A loop tryptophan near the start of the target chain is the most distinctive feature of this binding site, a broad aromatic surface among mostly small and polar neighbors. The target was a nucleotidyltransferase family protein from a Paracoccaceae bacterium, possibly one domain of it, and the binder was a nanobody. Structures and binding outcomes alike were computed; none was measured.

Target sequence: MNNQGNHNWVTIIIPAAGLSSRMAGKDKLTMPVGNSNLLRLTTEKALSSMASEVIVVTRRNQHARNRIIDGLGIKLVHPDSGINQMSVSIIAGLHAAHHSSEGILILLPDMPLIETADINMLIENFHHEKIIRATNQYKEPGHPVLFPKSLFPAIMATKGDNGPREVIAMNEDLLKLIKLDNEKAMVDVDTPESWDQWISEYNKTGAGEGT

Starting nanobody: QVQLQESGGGLVMTGGSLRLSCAVSGRNSSGYAMAWFRQAPGKEREFVSGMKALSEYTYSADSVKDRFTISRDKTKNTVYLQMNSLKPEDTAVYYCAAARVFYGRGGLSPDDVNYWGQGTQVTVSS

Backbone model:
Amino acid sequence: MNNQGNHNWVTIIIPAAGLSSRMAGKDKLTMPVGNSNLLRLTTEKALSSMASEVIVVTRRNQHARNRIIDGLGIKLVHPDSGINQMSVSIIAGLHAAHHSSEGILILLPDMPLIETADINMLIENFHHEKIIRATNQYKEPGHPVLFPKSLFPAIMATKGDNGPREVIAMNEDLLKLIKLDNEKAMVDVDTPESWDQWISEYNKTGAGEGT
Amino acid sequence: QVQLQESGGGLVMTGGSLRLSCAVSGRNSSGYAMAWFRQAPGKEREFVSGMKALSEYTYSADSVKDRFTISRDKTKNTVYLQMNSLKPEDTAVYYCAAARVFYGRGGLSPDDVNYWGQGTQVTVSS
Repeated sequence: MNNQGNHNWVTIIIPAAGLSSRMAGKDKLTMPVGNSNLLRLTTEKALSSMASEVIVVTRRNQHARNRIIDGLGIKLVHPDSGINQMSVSIIAGLHAAHHSSEGILILLPDMPLIETADINMLIENFHHEKIIRATNQYKEPGHPVLFPKSLFPAIMATKGDNGPREVIAMNEDLLKLIKLDNEKAMVDVDTPESWDQWISEYNKTGAGEGT
Repeated sequence: QVQLQESGGGLVMTGGSLRLSCAVSGRNSSGYAMAWFRQAPGKEREFVSGMKALSEYTYSADSVKDRFTISRDKTKNTVYLQMNSLKPEDTAVYYCAAARVFYGRGGLSPDDVNYWGQGTQVTVSS
């Protein structure tokens, strides 16, 4: 079945340079999930989407992460700064984006309930003058978020871990909310407990590559 | 490293059909967008048809979209181009390509291709 679309160029940035400090010394992005890992599953969902480009941001010394995604059709980017902040990763990804990029979608690798269809829903709603943000059924703002090219300078100027949130706050008049099913826009896996809950549900559904 | 080897080219009469194959090897090669390009004598290499990594999403150039179909056999790690209703102007060397980007409404620029095959000749005679 041929899929033909007239899609804007959206670049997905997966900021995966952060530490897994609340996982008791384990790296949640590289821990086994079926025959795969959380980082690889997230990256494959992004690659399967309507996005024109996928950029994954890691540190050079995160060897296990780099091995997991090595050879996938992504752009692997390492920030020059040693500062461990979300803005550093997003800015590094934005610097590497193709010159034709019309928008960036920030896809957090610790939110495994986001599926390719959810990513596509945001891309299909892309607008050159709007920020597209996922919500739950109560319109509580969550992730992912898609920023238009007109806001790239504002993103490049951010600092700290709340930079993208600050860009949204300063541009609330540009915000368009897209409701996702259940709580998938809100749920991350940040602790051993939330990890165990998620992996239990993952195994029940047979969503692993080997099932 | 992704390696690409085309086969299936040859001589065919106008109105005929051919199926080109591209054997894809290399770790994680399924994570690349795949495309066919062609180059006629004295002309630039042009996009023919492509498909996104890990999806059924495809795009074909207007000149071939009703006649050529790209597909992938995941078990054989092979990409195909089914060419029907061939015309003399389809005569070209056909190249398999793999890329980290895929622009659905414009296909793929040759400058964005990461890996090329060596090409296979298709000749359509009157």

Residues were numbered sequentially along each chain, not by an antibody scheme. The tryptophan was target W9. In the starting model, binder V101 and Y103, both in CDR3, lay against it, while F102 between them bonded through its backbone to target S52. CDR3 also placed R105 in a salt bridge with target E102 and D112 in a hydrogen bond with target H98. CDR1 covered the target's D70–G73 loop, where binder R27 paired with D70 and N28 bonded to both R40 and the D70 backbone. In CDR2, K52 bonded to the backbone of target S49 and A51, and L54 rested on target L47.

The first candidate carried Y32→E + R100→N. In the parent, Y32 (CDR1) lay against target L72 and G73, and R100 (CDR3) contacted G73 and I74 and bonded to the I74 backbone. Predicted binding by the Y32→E + R100→N variant trailed that of the parent by a wide margin. The model gave no reliable placement, so no new contacts could be read. Putting an acid in place of an aromatic ring beside L72 may have contributed, but the two substitutions were not separated.

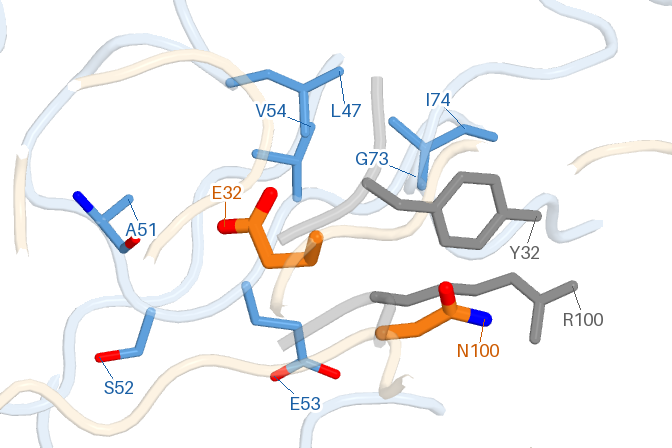
Close-up of Y32→E + R100→N near target residues L47, A51, S52, E53, V54, G73 and I74, with old side chains gray, new ones orange and target residues blue. In every panel, a dashed line is a polar contact in that particular model; the discussion ignores those that don't recur across predictions.

The next candidate, Y103→G, removed the CDR3 tyrosine that lay against target W9. The variant was predicted to gain affinity for the target, and it became the parent. G103 kept only light contact with W9 and S52. The contacts do not explain the gain, since an aromatic contact was given up.

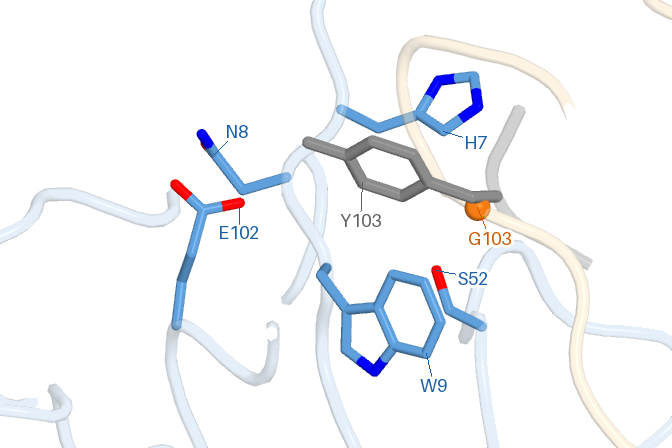
Close-up of Y103→G with target residues H7, N8, W9, S52 and E102.

L54→F + D112→K came next. L54 (CDR2) contacted target E44, L47 and S48 and bonded to S48 through its backbone; D112 (CDR3) contacted and hydrogen-bonded H98. The thing to know about this pair is that it was predicted to weaken the interaction severely. The candidate was retained nowhere, and its pose was too uncertain to interpret. Extra bulk at 54 and a reversed charge at 112 are both possible causes.

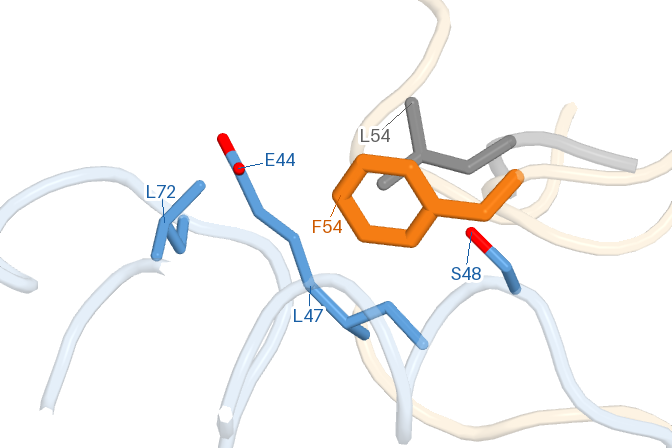
Close-up of L54→F, with the variant laid onto the earlier design's pose, near target residues E44, L47, S48 and L72.

In CDR3, F102→V + G103→Y was then evaluated. F102 formed backbone hydrogen bonds with target S52, while G103 only grazed W9 and S52. This binder was predicted to bind far more weakly than the parent, which stayed in place. Again no dependable pose emerged. The second substitution restored the tyrosine that had been replaced earlier, but how much of the loss came from either position is unknown.

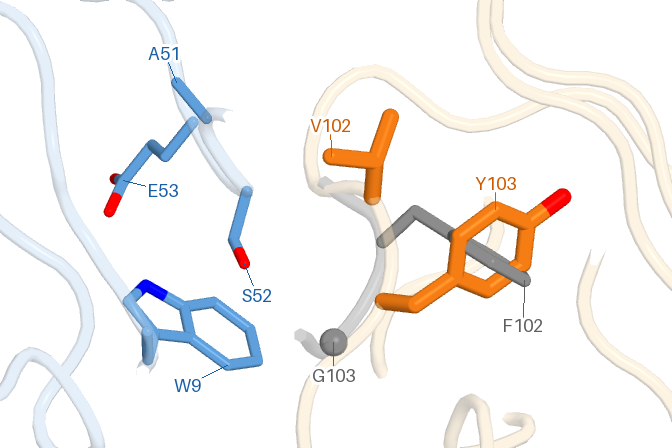
Close-up of F102→V + G103→Y with target residues W9, A51, S52 and E53.

V101→F enlarged a CDR3 side chain that lay against target W9 and E53. Once it was introduced, the nanobody became, by prediction, a weaker binder, and the parent was kept. F101 reached W9, S52, E53 and H98, K52 gained a bond to the M50 backbone, and A53 met L47. However, F102 lost one of its backbone bonds to S52. The larger ring probably cost more in fit than its added contacts returned.

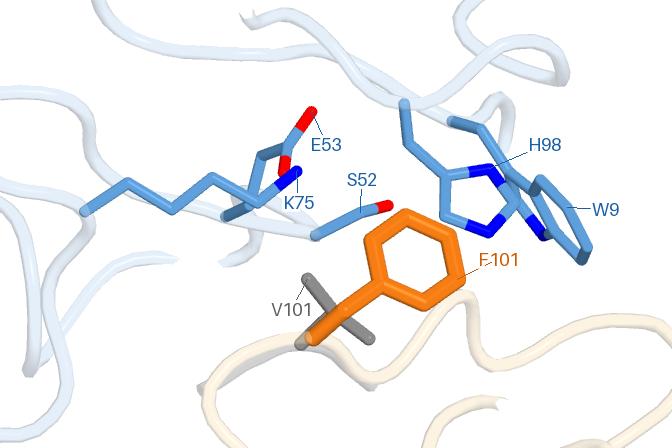
Close-up of V101→F with target residues W9, S52, E53, K75 and H98.

Y32→K + G103→P was computed against the same parent. Y32 still covered target L72 and G73, and G103 had only its slight contact with W9 and S52. The predicted outcome was strongly negative for binding, so the candidate was dropped. K32 made only passing contact with G71 and G73, P103 made none that lasted, and N28 lost its bonds to R40 and the D70 backbone and its contact with L72. Lysine lacks the aromatic surface that tyrosine offered L72, a likely but unisolated cause.

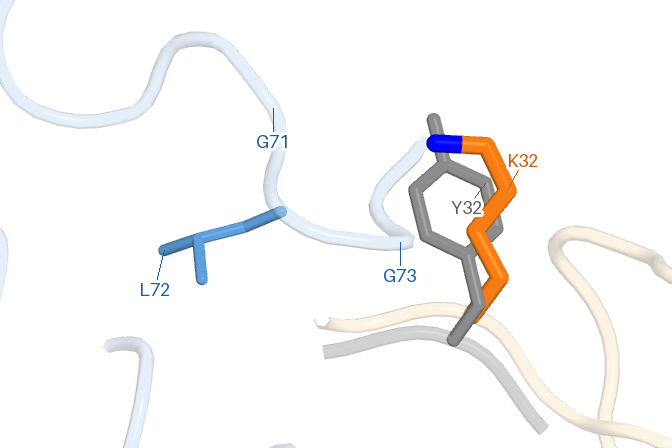
Close-up of Y32→K with target residues G71, L72 and G73.

G31→D altered a CDR1 glycine whose backbone paired with that of target G73. Predicted binding by the G31→D variant trailed that of the parent, which was retained. D31 kept the backbone pairing and touched L72; R27 also met G71, and the T58 backbone bonded to Q4. Yet N28 lost its bonds to R40 and the D70 backbone. The new negative charge may have been unwelcome near D70.

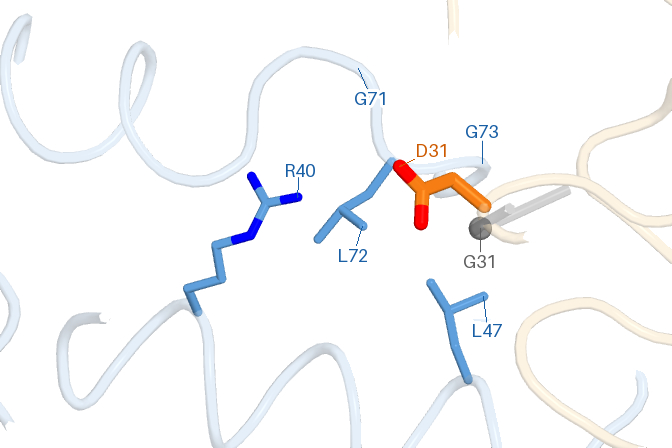
Close-up of G31→D with target residues R40, L47, G71, L72 and G73.

Y32→N + V101→S changed two loops at once, replacing the tyrosine over target L72 and G73 and the valine against W9 and E53. The variant was predicted to lose a great deal of affinity, and the parent stood. N32 moved to L47 and bonded to the S52 backbone, while S101 kept W9 but not E53. F102 gained contact with H7, and the G103 backbone bonded to H7 and S52. N28 again lost its bonds to R40 and the D70 backbone. Both substitutions removed nonpolar surface, which may account for the loss.

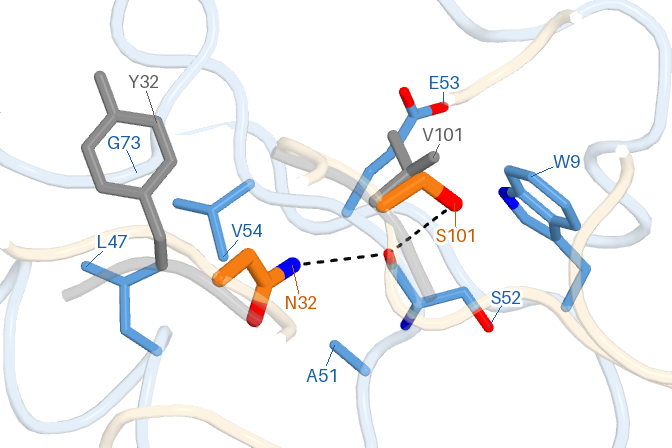
Close-up of Y32→N + V101→S with target residues W9, L47, A51, S52, E53, V54 and G73.

Y32→K returned with a different partner, Y59→V. Y32 had its usual contacts with target L72 and G73; Y59, at the end of CDR2, had no lasting target contact. The thing to know about Y32→K + Y59→V is that it was predicted to weaken the interaction greatly, leaving the parent unchanged. K32 once more brushed G71 and G73, V59 came lightly against G5, and N28 lost the same bonds. This matches the earlier lysine candidate and casts suspicion on K32, though neither pair isolates it.

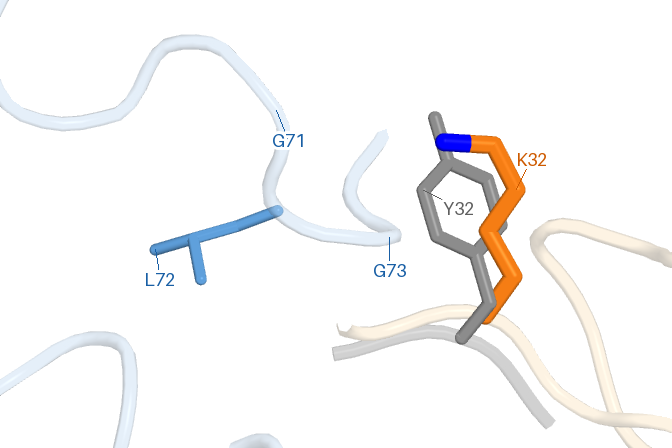
Close-up of Y32→K with target residues G71, L72 and G73.

L54→I was evaluated alone, at the CDR2 leucine contacting target E44, L47 and S48. This binder was predicted to bind more weakly than the parent, which was kept. I54 held L47 and S48 but lost E44 and the backbone bond to S48. Elsewhere, the G31–G73 backbone pairing and the R105–E102 salt bridge disappeared. Isoleucine is as greasy as leucine but branches closer to the backbone, so shape probably mattered here.

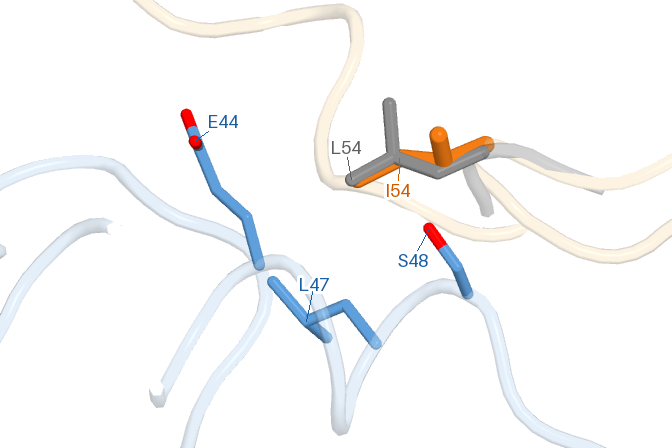
Close-up of L54→I with target residues E44, L47 and S48.

Y57→S + R105→I followed. In this parent model, Y57 (CDR2) lightly touched target N2 and H7, and R105 (CDR3) contacted N8 and formed the salt bridge with E102. Once both substitutions were introduced, the nanobody became, by prediction, a much weaker binder, and they were not kept. S57 had no lasting contact, and I105 lay against N6. Isoleucine has no charge with which to pair with E102, a plausible major cost.

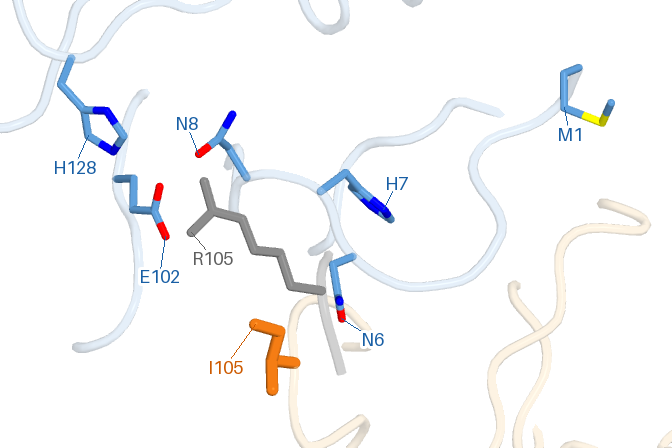
Close-up of R105→I with target residues M1, N6, H7, N8, E102 and H128.

Y32→F removed only the hydroxyl from the tyrosine against target L72 and G73. Computed against the parent, the outcome was flat for binding, and the parent was kept. F32 held the same two residues, suggesting that the ring matters more than the hydroxyl.

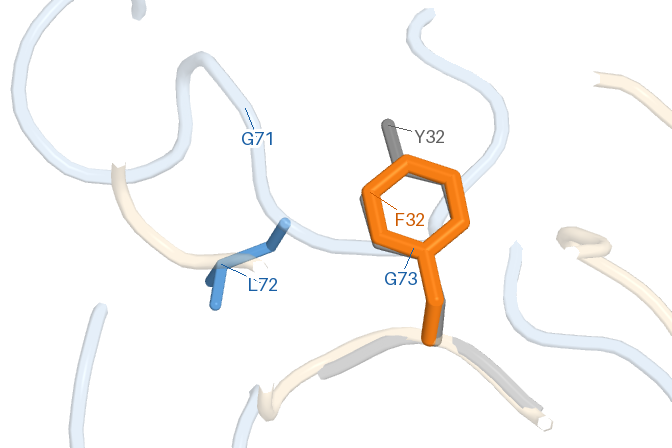
Close-up of Y32→F with target residues G71, L72 and G73.

G31→S + A53→L joined CDR1 and CDR2 changes. G31 paired through its backbone with target G73, and A53 lightly touched L47 and S48. Predicted binding by the G31→S + A53→L variant surpassed that of the parent, and it took over that role. S31 touched L72, and its side chain bonded to the G73 backbone. L53 found no lasting contact, K52 lost M50, and L54 lost E44 and its backbone bond to S48. Serine's small polar side chain may have helped, but the gain belongs to the pair.

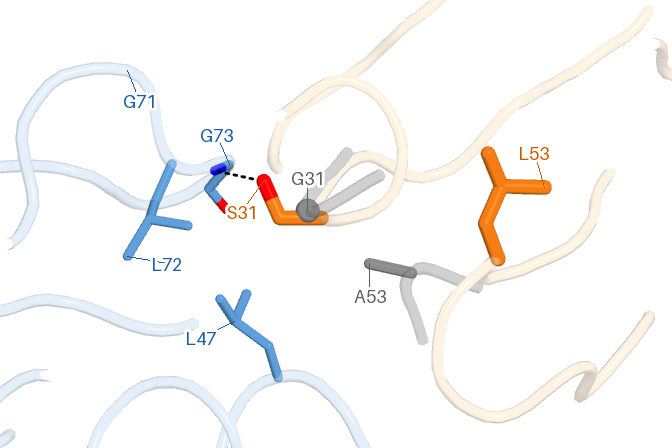
Close-up of G31→S + A53→L with target residues L47, G71, L72 and G73.

Y32→F was tried again in this new parent, where Y32 still covered target L72 and G73. The variant was predicted to keep the parent's affinity, and the parent remained. F32 held both contacts, consistent with the ring doing most of the work.

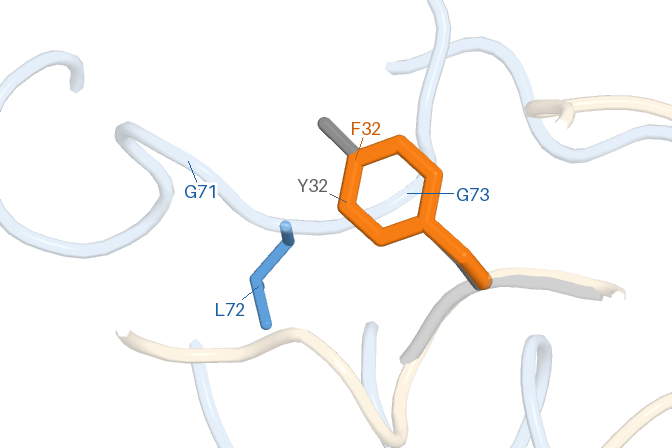
Close-up of Y32→F with target residues G71, L72 and G73.

N28→L replaced the CDR1 asparagine that bonded to target R40 and the D70 backbone and lay against G71 and L72. The thing to know about N28→L is that it was predicted to weaken the interaction drastically; the parent was kept. L28 had no lasting contact and the whole pose shifted. S31 met L47, S55 bonded to the S48 backbone and Y57 to H7, but Y32 lost L72, T58 lost its backbone pairing with G5, and R100 lost its bond to the I74 backbone. Leucine's side chain cannot form hydrogen bonds, the probable root of the loss.

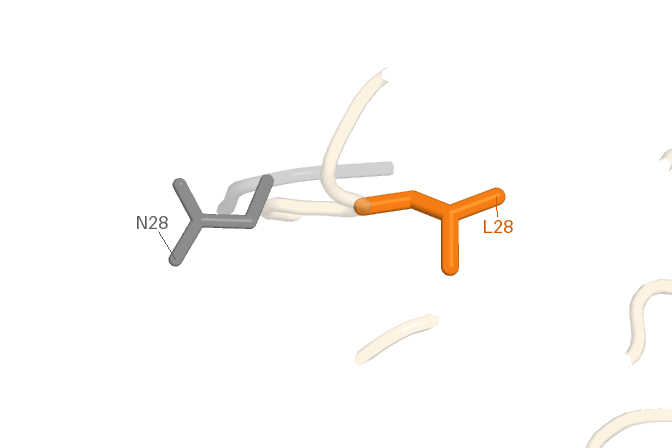
Close-up of N28→L, with the old binder laid onto the new pose and no target residue close enough to be drawn.

Y57→I + G103→D was evaluated next. Y57 lay against target N3 and M50 in this parent, and G103 only skimmed W9 and S52. This binder was predicted to bind more strongly than the parent, and it replaced it. I57 kept M50 but not N3, while D103 settled against W9. These modest changes do not clearly explain the gain or divide it between the two.

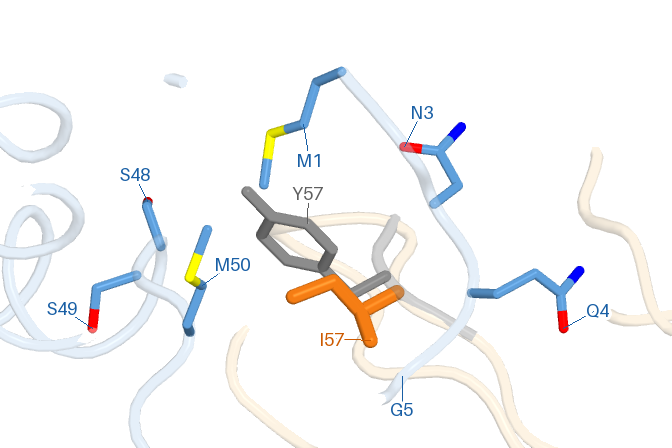
Close-up of Y57→I with target residues M1, N3, Q4, G5, S48, S49 and M50.

K52→Q tested the CDR2 lysine that bonded to the backbone of target S49 and A51. Once it was introduced, the nanobody became, by prediction, a far weaker binder, and the parent was kept. No trustworthy pose remained to show new contacts. Glutamine is shorter and uncharged, so it may not replace lysine's bonds.

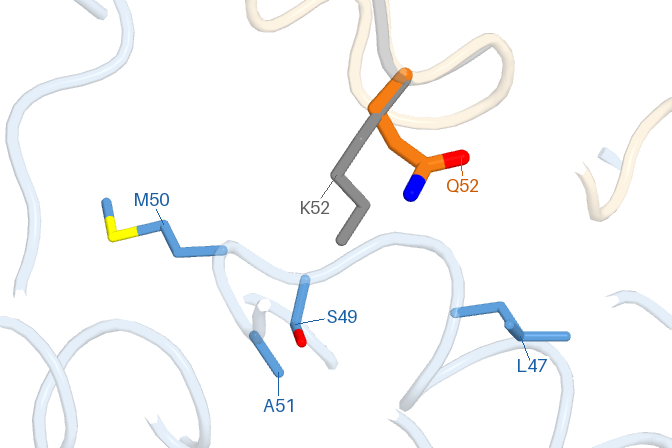
Close-up of K52→Q, with the variant laid onto the earlier design's pose, near target residues L47, S49, M50 and A51.

L54→S + E56→S changed two CDR2 residues. L54 lay against target L47 and S48, and E56 lightly touched N3. Computed against the parent, the predicted outcome was negative for binding, and the candidate was set aside. S54 bonded to the L47 backbone, while S56 kept its faint contact with N3. The new bond probably did not repay the lost nonpolar surface at 54.

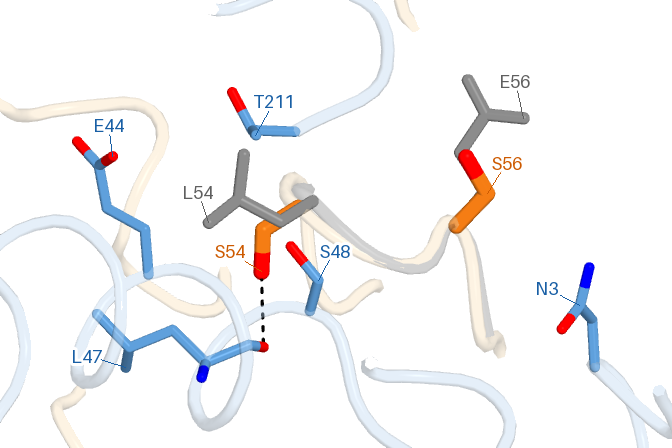
Close-up of L54→S + E56→S with target residues N3, E44, L47, S48 and T211.

The overall best design was therefore the Y57→I + G103→D candidate, which differed from the start by G31→S, A53→L, Y57→I and Y103→D. It was predicted to bind far better than the starting nanobody.

Final nanobody: QVQLQESGGGLVMTGGSLRLSCAVSGRNSSSYAMAWFRQAPGKEREFVSGMKLLSEITYSADSVKDRFTISRDKTKNTVYLQMNSLKPEDTAVYYCAAARVFDGRGGLSPDDVNYWGQGTQVTVSS

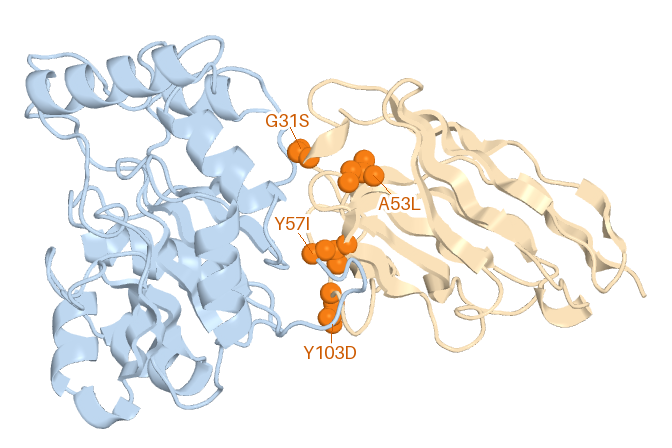
The whole final complex, with the target pale blue, the binder pale orange and the side chains that differ from the start shown as orange spheres.

For this target, the predictions favor a binder that keeps N28 hydrogen-bonding to R40 and the D70 backbone, an aromatic ring at 32 over L72 and G73, and K52 reaching the backbone of S49 and A51. Tyrosine and phenylalanine served equally at 32; glutamate, lysine and asparagine appeared only in losing pairs. Position 54 favors leucine against L47, since isoleucine alone lost ground and phenylalanine and serine did so in pairs. Near W9, valine at 101 was preferred to phenylalanine, and 103 favored glycine over tyrosine, with aspartate promising only as part of a pair. At 31, aspartate is best avoided, while serine did well alongside A53→L. Isoleucine at 57 likewise succeeded only in company. R100, F102, R105 and D112 are worth preserving for their polar or backbone contacts, though each was changed only together with another residue, so their separate value remains uncertain.